A minibinder for a Bacteroidota nucleotidyl transferase domain

An exposed phenylalanine stands out from a helix of the target, a polymerase nucleotidyl transferase domain-containing protein from Bacteroidota. Other aromatic rings surround it, with acidic side chains and loops at the edges of the site. The binder, an 86-residue minibinder, covers this surface mainly with its third and fourth helices.

Target sequence: MKLIENNIQKIFALCKKYKVSKLFVFGSILTDRFNDDSDVDFVVSFNKVEVNDYFDNYFDFKYSLEELFGRKVDLLEEQTIKNPYLKKNVDATKALIYG

Starting binder: SLLEELAEQVKNLLREKGVDVSGYIDERYEILGIILQPEVSKEAKAAIAFRLLYEIMKDQPFTEREKRAIMFEGFILVMDFVKKNQ

Computed backbone of the complex, before any changes:
């Protein structure tokens, strides 16, 4: 969580820029297994992004986070977590960052 | 069914672009059934359509520019289909 805390204002600015309504972290960043080689796993929901802008909005947000953290970011949309096994695991382990 | 029709249209587009869809089982396209429901928000429909195409294309042997172009065409196809059948 130090990685998030040290960059929190930049993360908020990116969330505002790319129309993020909620952002969560989940996975290894919430555990003692997280290290300099770990990916950062996010759950995101966007609001008021036009259909034609969706791809650029998603990827530019993802790449901006990767540039900020100097590592790979996995970015999963909250609305796609309809699978009950994935939803259970993510809901049990996620932590709200923005929204 | 509308789901089967939509899934076939997506597969046909991918085949036209040279994507090998033979290894994709019909269960992967079942998530499209969610976006055909009228109570699902426009934002959720877009996210689900995007996620399906991203997961299909992410490991395909194309350049990133080509992948994004193919995914975008598929995304517009799906979103237009959903709009037409609402």
């Amino acid at each position: 969580m130090k990685l998030i805390e040290n960059n929190i204002q930049k993360i908020f600015a990116l969330c505002k820029k790319y129309k993020v309504s909620k952002l969560f972290v989940f996975g290894s960043i919430l555990t003692d297994r997280f290290n300099d080689d770990s990916d950062v796993d996010f759950v995101v929901s966007f609001n008021k992004v036009e259909v034609n802008d969706y791809f650029d909005n998603y990827f530019d947000f993802k790449y901006s986070l990767e540039e900020l953290f100097g590592r790979k970011v996995d970015l999963l949309e909250e609305q796609t977590i309809k699978n009950p096994y994935l939803k259970k695991n993510v809901d049990a382990t996620k932590a709200l960052i923005y929204g | 069914s509308l789901l089967e029709e939509l899934a076939e249209q997506v597969k046909n587009l991918l085949r036209e672009k040279g994507v090998d869809v033979s290894g994709y089982i019909d269960e992967r396209y079942e998530i499209l059934g969610i976006i055909l429901q009228p109570e699902v928000s426009k934002e959720a429909k877009a996210a689900i359509a995007f996620r399906l195409l991203y997961e299909i294309m992410k490991d395909q042997p194309f350049t990133e520019r080509e992948k994004r172009a193919i995914m975008f065409e598929g995304f517009i196809l799906v979103m237009d289909f959903v709009k037409k059948n609402q």

Every structure and every change in binding described here is computed, not measured. Each mutant is compared with its parent, the best design so far, and all swaps are in the binder.

The first mutant carries F72W in helix 4, where the old ring rests on that exposed phenylalanine, the target's F55. In the prediction, F72W appears inconsequential for binding, and the parent stays. The tryptophan keeps the contact and also reaches target N52, apparently to little profit.

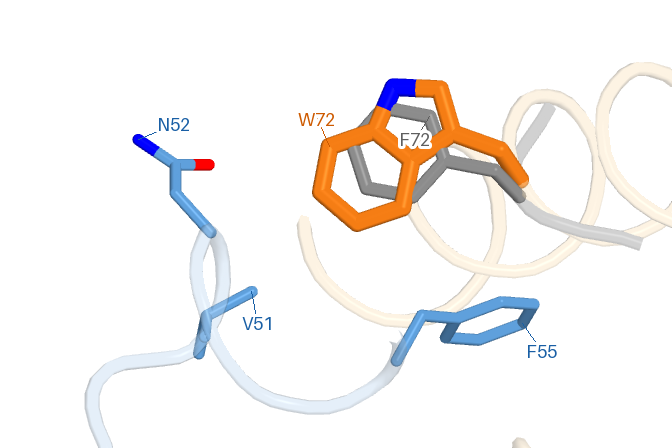
F72W, with the old side chain gray, the new one orange, and target V51, N52 and F55 blue. Here and below, any dashes link polar atoms that lie close in one sampled model; the text follows the consensus of the predictions, so the two can differ.

I31S and A47H change a helix 2 isoleucine that grazes target T80 and a helix 3 alanine lying against target E77 and Q79. The predicted affinity conferred by the pair trails the parent's by far. No reliable pose emerges. Histidine may be too large for the alanine's space, though either swap could be responsible.

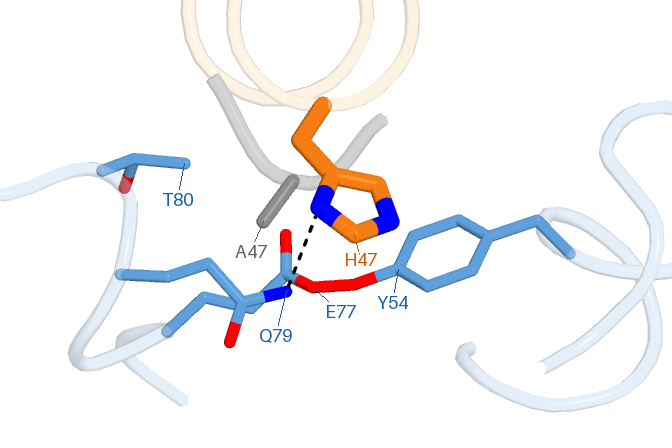
A47H beside target Y54, E77, Q79 and T80.

A47S, R51M and F72I revisit two of those positions and add R51 in helix 3. This arginine forms a salt bridge with target E77, hydrogen-bonds to target Y58 and the L75 backbone, and leans on target T80. The variant is predicted to lose much of its affinity. Its placement is uncertain, with the loss of the arginine's polar contacts one plausible cause.

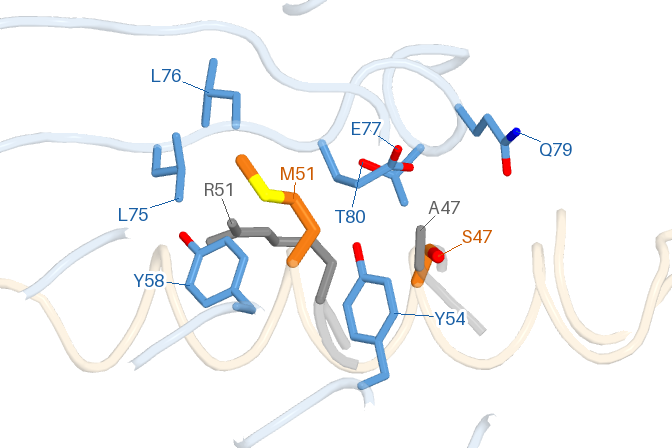
R51M and A47S with target Y58, L75, E77, Q79 and T80.

R51N changes that same partner of target E77 on its own. It makes modelled binding far weaker and leaves no dependable pose. A short, neutral side chain probably offers neither the reach nor the charge that suits this acidic spot.

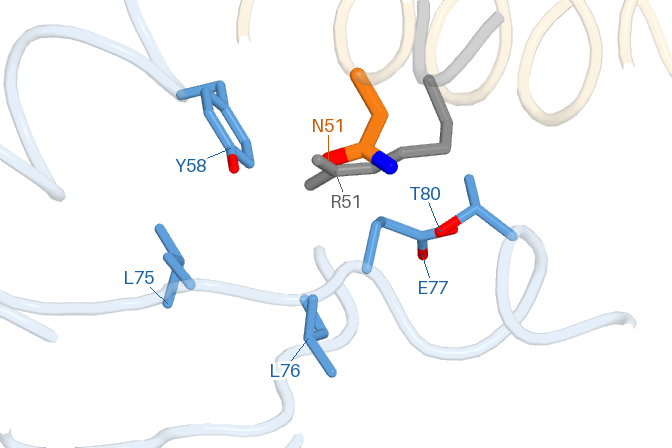
R51N near target Y58, L75, E77 and T80.

I48F, R51S and F72T replace a helix 3 isoleucine resting on target T80, along with the arginine and the ring on target F55. Carrying these swaps, the modelled complex appears less stable than the parent's. The geometry is unresolved and the blame cannot be divided, but binder position 51 has again lost its length and charge.

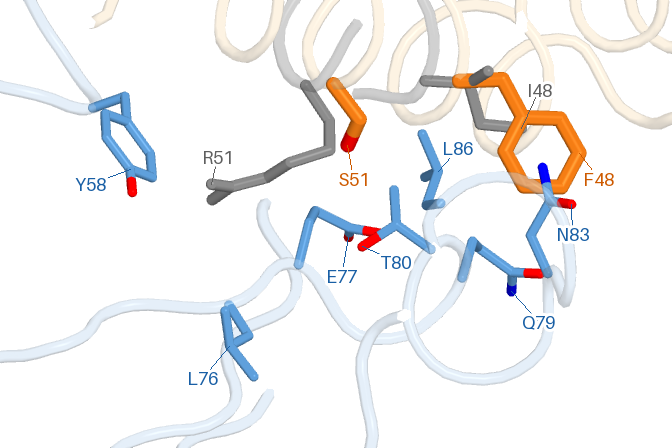
R51S and I48F among target Y58, E77, Q79 and T80.

E43Q, I48F and F72K alter a helix 3 glutamate that skims the target's F46, N47 and K48, plus the residues on target T80 and F55. Together they appear highly beneficial to predicted binding, and this mutant becomes the parent. Q43 hydrogen-bonds to the backbone of target F46 and V49, F48 spans target T80 and K82, and K72 lies on target F55 while pairing with D56 beside it. Some packing on target F59, E77 and Q79 is lost elsewhere. An amide can donate hydrogen bonds where a carboxylate cannot, and lysine suits a ring with an acidic neighbour, so both may contribute, but no swap is isolated.

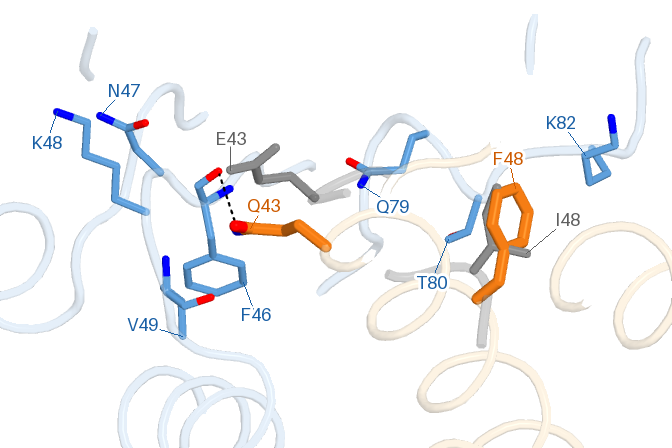
E43Q and I48F with target F46, V49, T80 and K82.

R68Y replaces a helix 4 arginine that bridges to target D56 and D60 and lies across target F55, F59 and Y63. The computed affinity conferred by R68Y trails that of the parent. Tyrosine still touches target F55 and F59 and hydrogen-bonds to D56, but the salt bridges are gone, suggesting that charge matters here.

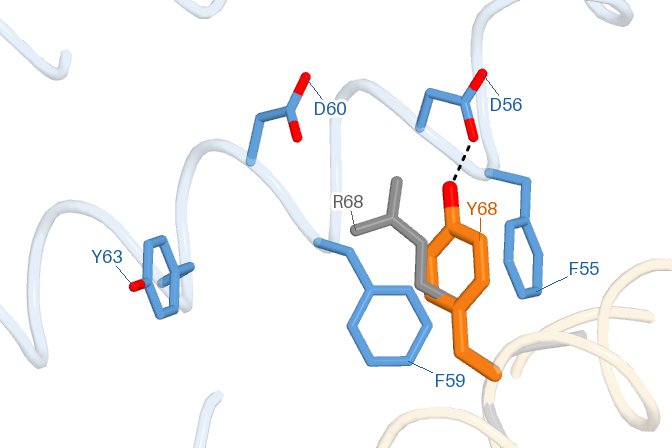
R68Y facing target F55, D56, F59, D60 and Y63.

R51K and F75Y change the arginine bonded to target Y58, L75 and E77 and a helix 4 ring lying on target F55. This variant gains predicted affinity and becomes the parent. Y75 adds a hydrogen bond to the backbone of target V51 and contact with target Y54, while K51 retains only the packing on target T80. Binder Q43 also bonds to the backbone of target N47. The new hydroxyl may outweigh the arginine's lost bonds, with lysine preserving the charge, but the two effects cannot be separated.

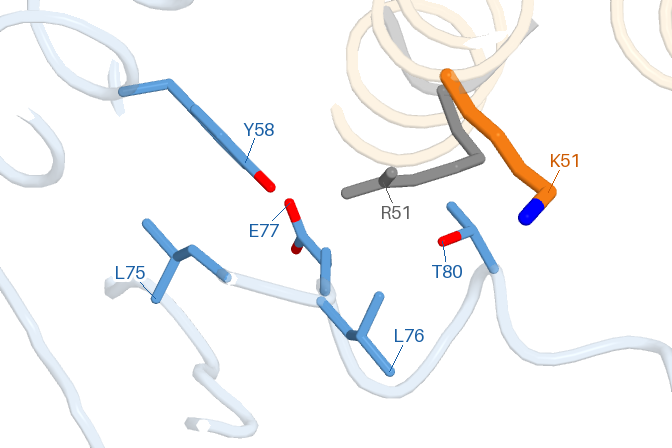
R51K beside target Y58, L75, E77 and T80.

E30K and Y75G alter a helix 2 glutamate in glancing contact with target K82 and the tyrosine on target V51, Y54 and F55. They make predicted binding far weaker. The binder has no settled pose. Glycine removes the whole side chain and tends to loosen helices, making it the likelier culprit, although K30 could also repel the target's lysine.

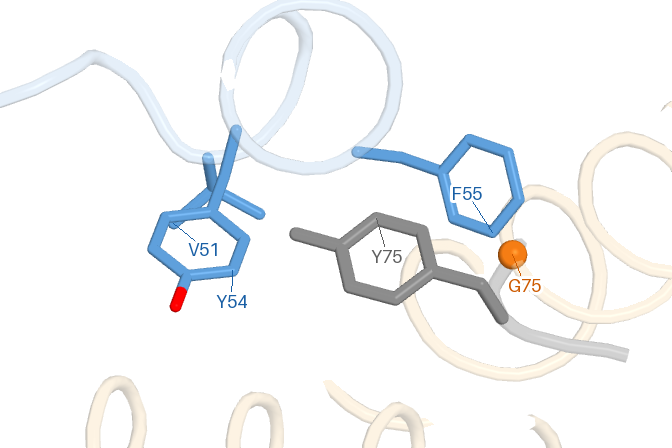
Y75G, laid onto the parent's pose, with target V51, Y54 and F55.

Q43W and F48T replace the glutamine bonded to the target's loop at N47 and V49 and the ring on target T80 and K82. Carrying both, the computed complex appears far less stable than the parent's. No trustworthy contacts can be read. Tryptophan may fit poorly against the loop, and threonine offers less packing surface.

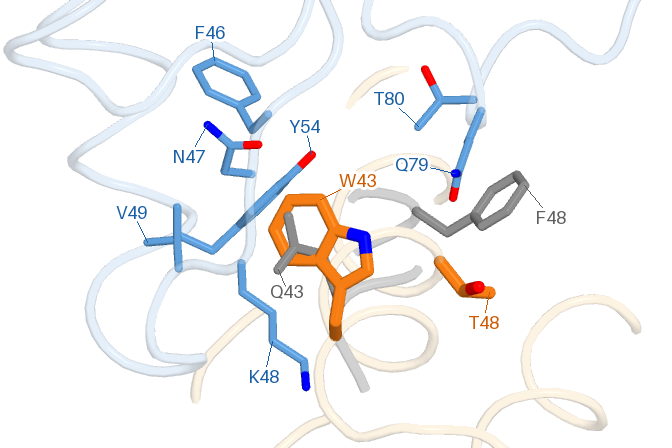
Q43W and F48T near target N47, K48, V49 and T80.

Q43A, Y54K and E64D change that loop-binding glutamine and two binder residues that only brush target K62 and Y63, respectively. The set appears strongly detrimental to modelled binding. A43 loses the backbone bonds, while K54 engages target Y58 and E77 and D64 pairs with the target's K72. The new polar contacts seemingly cannot make up for releasing the loop, though they may have costs of their own.

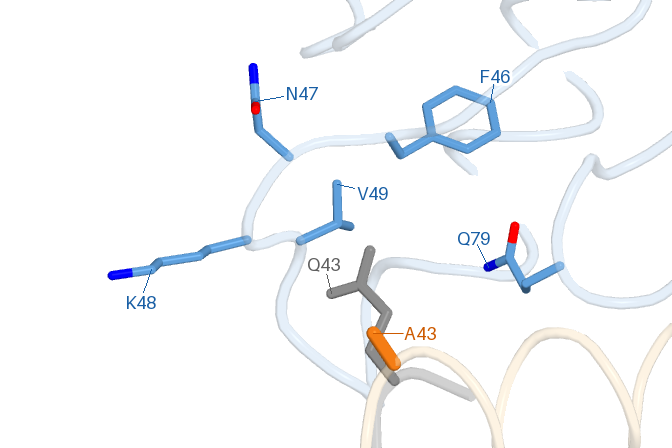
Q43A with target F46, N47, K48, V49 and Q79.

A46V and K72R enlarge a helix 3 alanine on target Y54 and the lysine on target F55 and D56. The expected affinity falls far below the parent's. Both new residues keep the old partners, and binder E30 gains a salt bridge to target K82, but Q43 loses its bond to target V49 and Y75 leaves target Y54. Added bulk may shift the helices, although the contacts do not explain so large a drop.

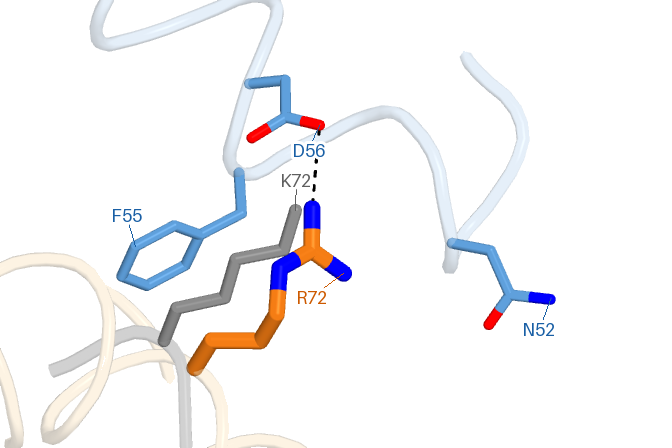
K72R beside target N52, F55 and D56.

A44E, R68F and Y75F replace a helix 3 alanine at the fringe of target Q79, the arginine on target D56 and D60, and the tyrosine bonded to target V51. The variant loses a great deal of predicted affinity and cannot be placed with confidence. Phenylalanines can supply neither the salt bridges nor the hydrogen bond, which may account for it.

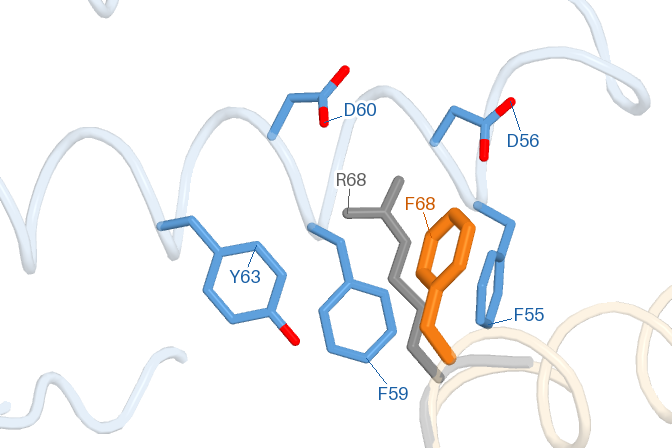
R68F with target F55, D56, F59, D60 and Y63.

Y54D and M71I change the binder tyrosine just touching target K62 and a helix 4 methionine lying on target F55 and F59. They make computed binding much weaker. D54 finds no lasting partner, and I71 reaches only target F55. The pair probably leaves the aromatic patch less well covered.

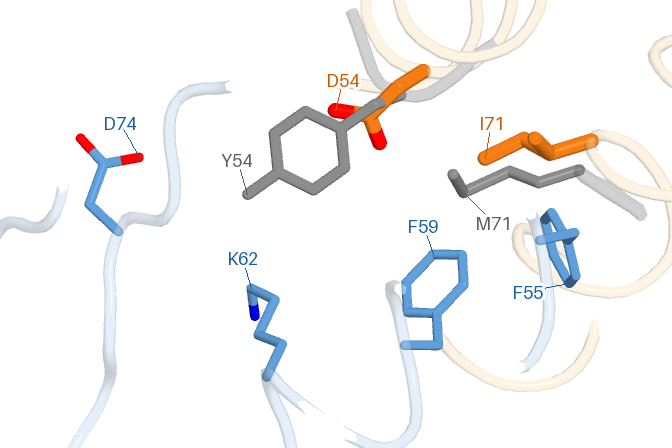
M71I and Y54D near target F55, F59, K62 and D74.

F50I replaces a helix 3 ring nestled among target Y54, F55, Y58 and F59. Carrying F50I, the predicted complex appears far more stable, and this mutant becomes the parent. Isoleucine touches the same rings, while target Y54 trades its contact with binder Y75 for one with Q43. A smaller aliphatic side chain may sit more comfortably in this hollow, though the contacts alone do not show why.

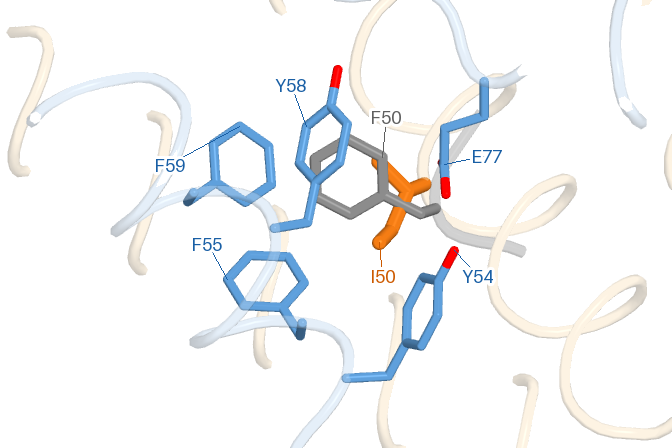
F50I among target Y54, F55, Y58 and F59.

A44E and I50V alter the alanine bordering target Q79 and the isoleucine in that aromatic hollow. In the model, the pair appears inconsequential for binding, so the parent stays. V50 keeps the same partners, and E44 rests on target Q79 and forms a salt bridge with target K82. Both swaps may be neutral, or a gain may offset a loss.

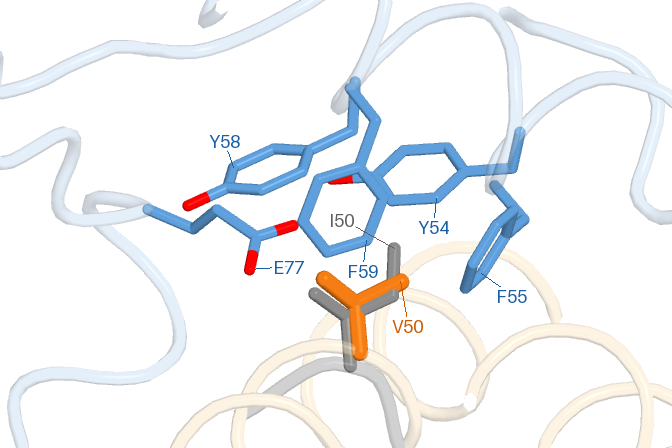
I50V among target Y54, F55, Y58 and F59.

A47D replaces the alanine against target E77 and Q79. The modelled affinity conferred by A47D trails the parent's by a wide margin. Aspartate hydrogen-bonds to target Y54 and Q79 but sits close to the negative charge of E77, and binder Q43 loses its backbone bonds. Repulsion probably displaces this end of helix 3.

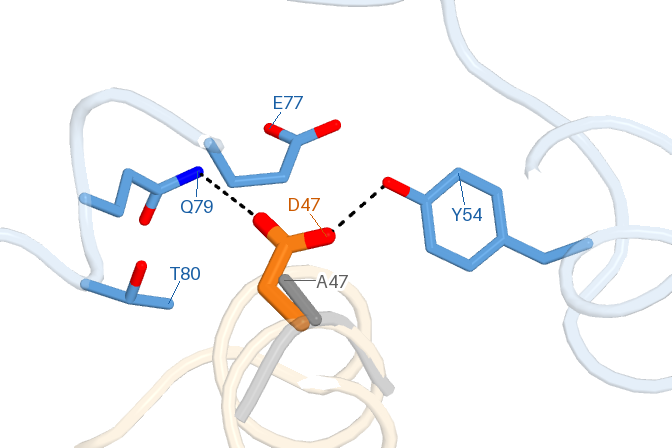
A47D beside target Y54, E77, Q79 and T80.

F48N, Y75M and M79I change the ring over target Q79, T80 and K82, the tyrosine on target V51 and F55, and a helix 4 methionine also touching V51. The variant is expected to lose much of its affinity. N48 reaches only target T80, M75 lacks the backbone bond, and I79 keeps its contact. The first two swaps therefore seem the likelier causes.

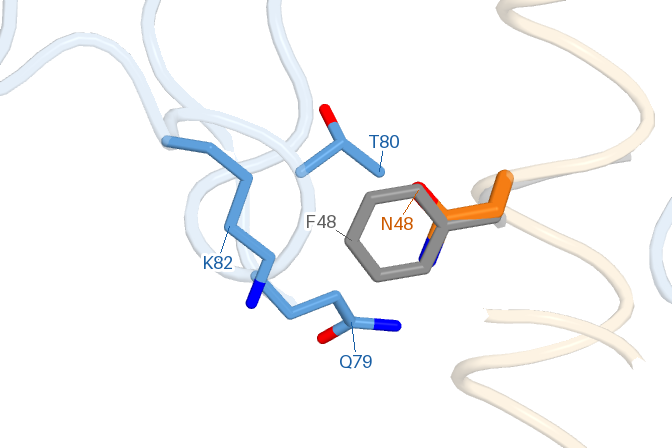
F48N with target Q79, T80 and K82.

Q43S and K72D replace the glutamine bonded to target F46, N47 and V49 and the lysine paired with target D56. They make predicted binding far weaker. S43 makes none of those bonds, presumably being too short, and D72 stays on target F55 but brings a like charge next to D56. Either change could be costly.

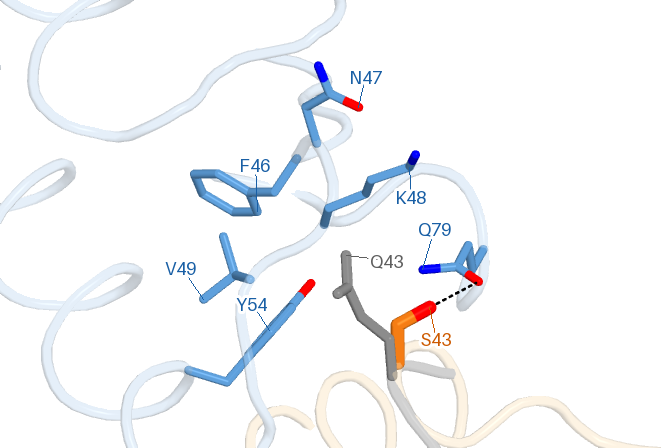
Q43S near target F46, N47, V49, Y54 and Q79.

The best design overall is the F50I mutant, which also carries E43Q, I48F, R51K, F72K and F75Y. Its interface is modelled with confidence, and its predicted binding is far stronger than that of the start.

Final binder: SLLEELAEQVKNLLREKGVDVSGYIDERYEILGIILQPEVSKQAKAAFAIKLLYEIMKDQPFTEREKRAIMKEGYILVMDFVKKNQ

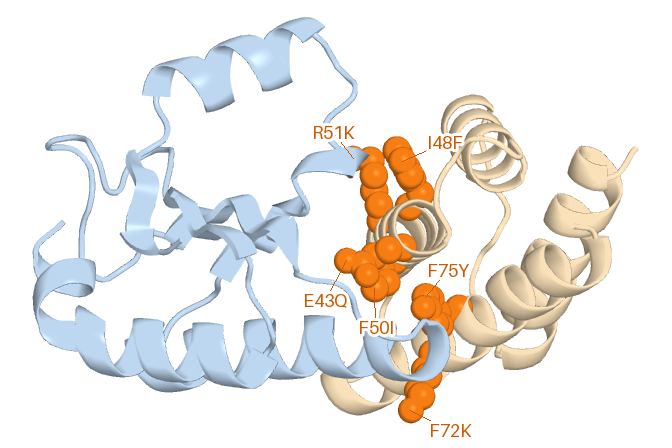
The final complex, with the target pale blue, the binder pale orange, and side chains that differ from the start as orange spheres.

The predictions favor a binder that covers the target's Y54, F55, Y58 and F59 with fitted hydrophobic side chains: a compact branched residue at binder position 50, supported by methionine at 71. Around that core they favor glutamine at 43 and tyrosine at 75 to hydrogen-bond to the target's backbone, and phenylalanine at 48 over target T80 and K82. The acidic edges call for long, positive side chains, with arginine at 68 and lysine at 72 facing target D56 and its surroundings, and lysine or arginine at 51. Single swaps support the choices at binder positions 47, 50, 51 and 68, while the rest are inferred from combinations. The predictions also favor keeping the alanines at 46 and 47, avoiding acids at 47 and 72, and not trading the backbone bonds or positive charges for extra bulk.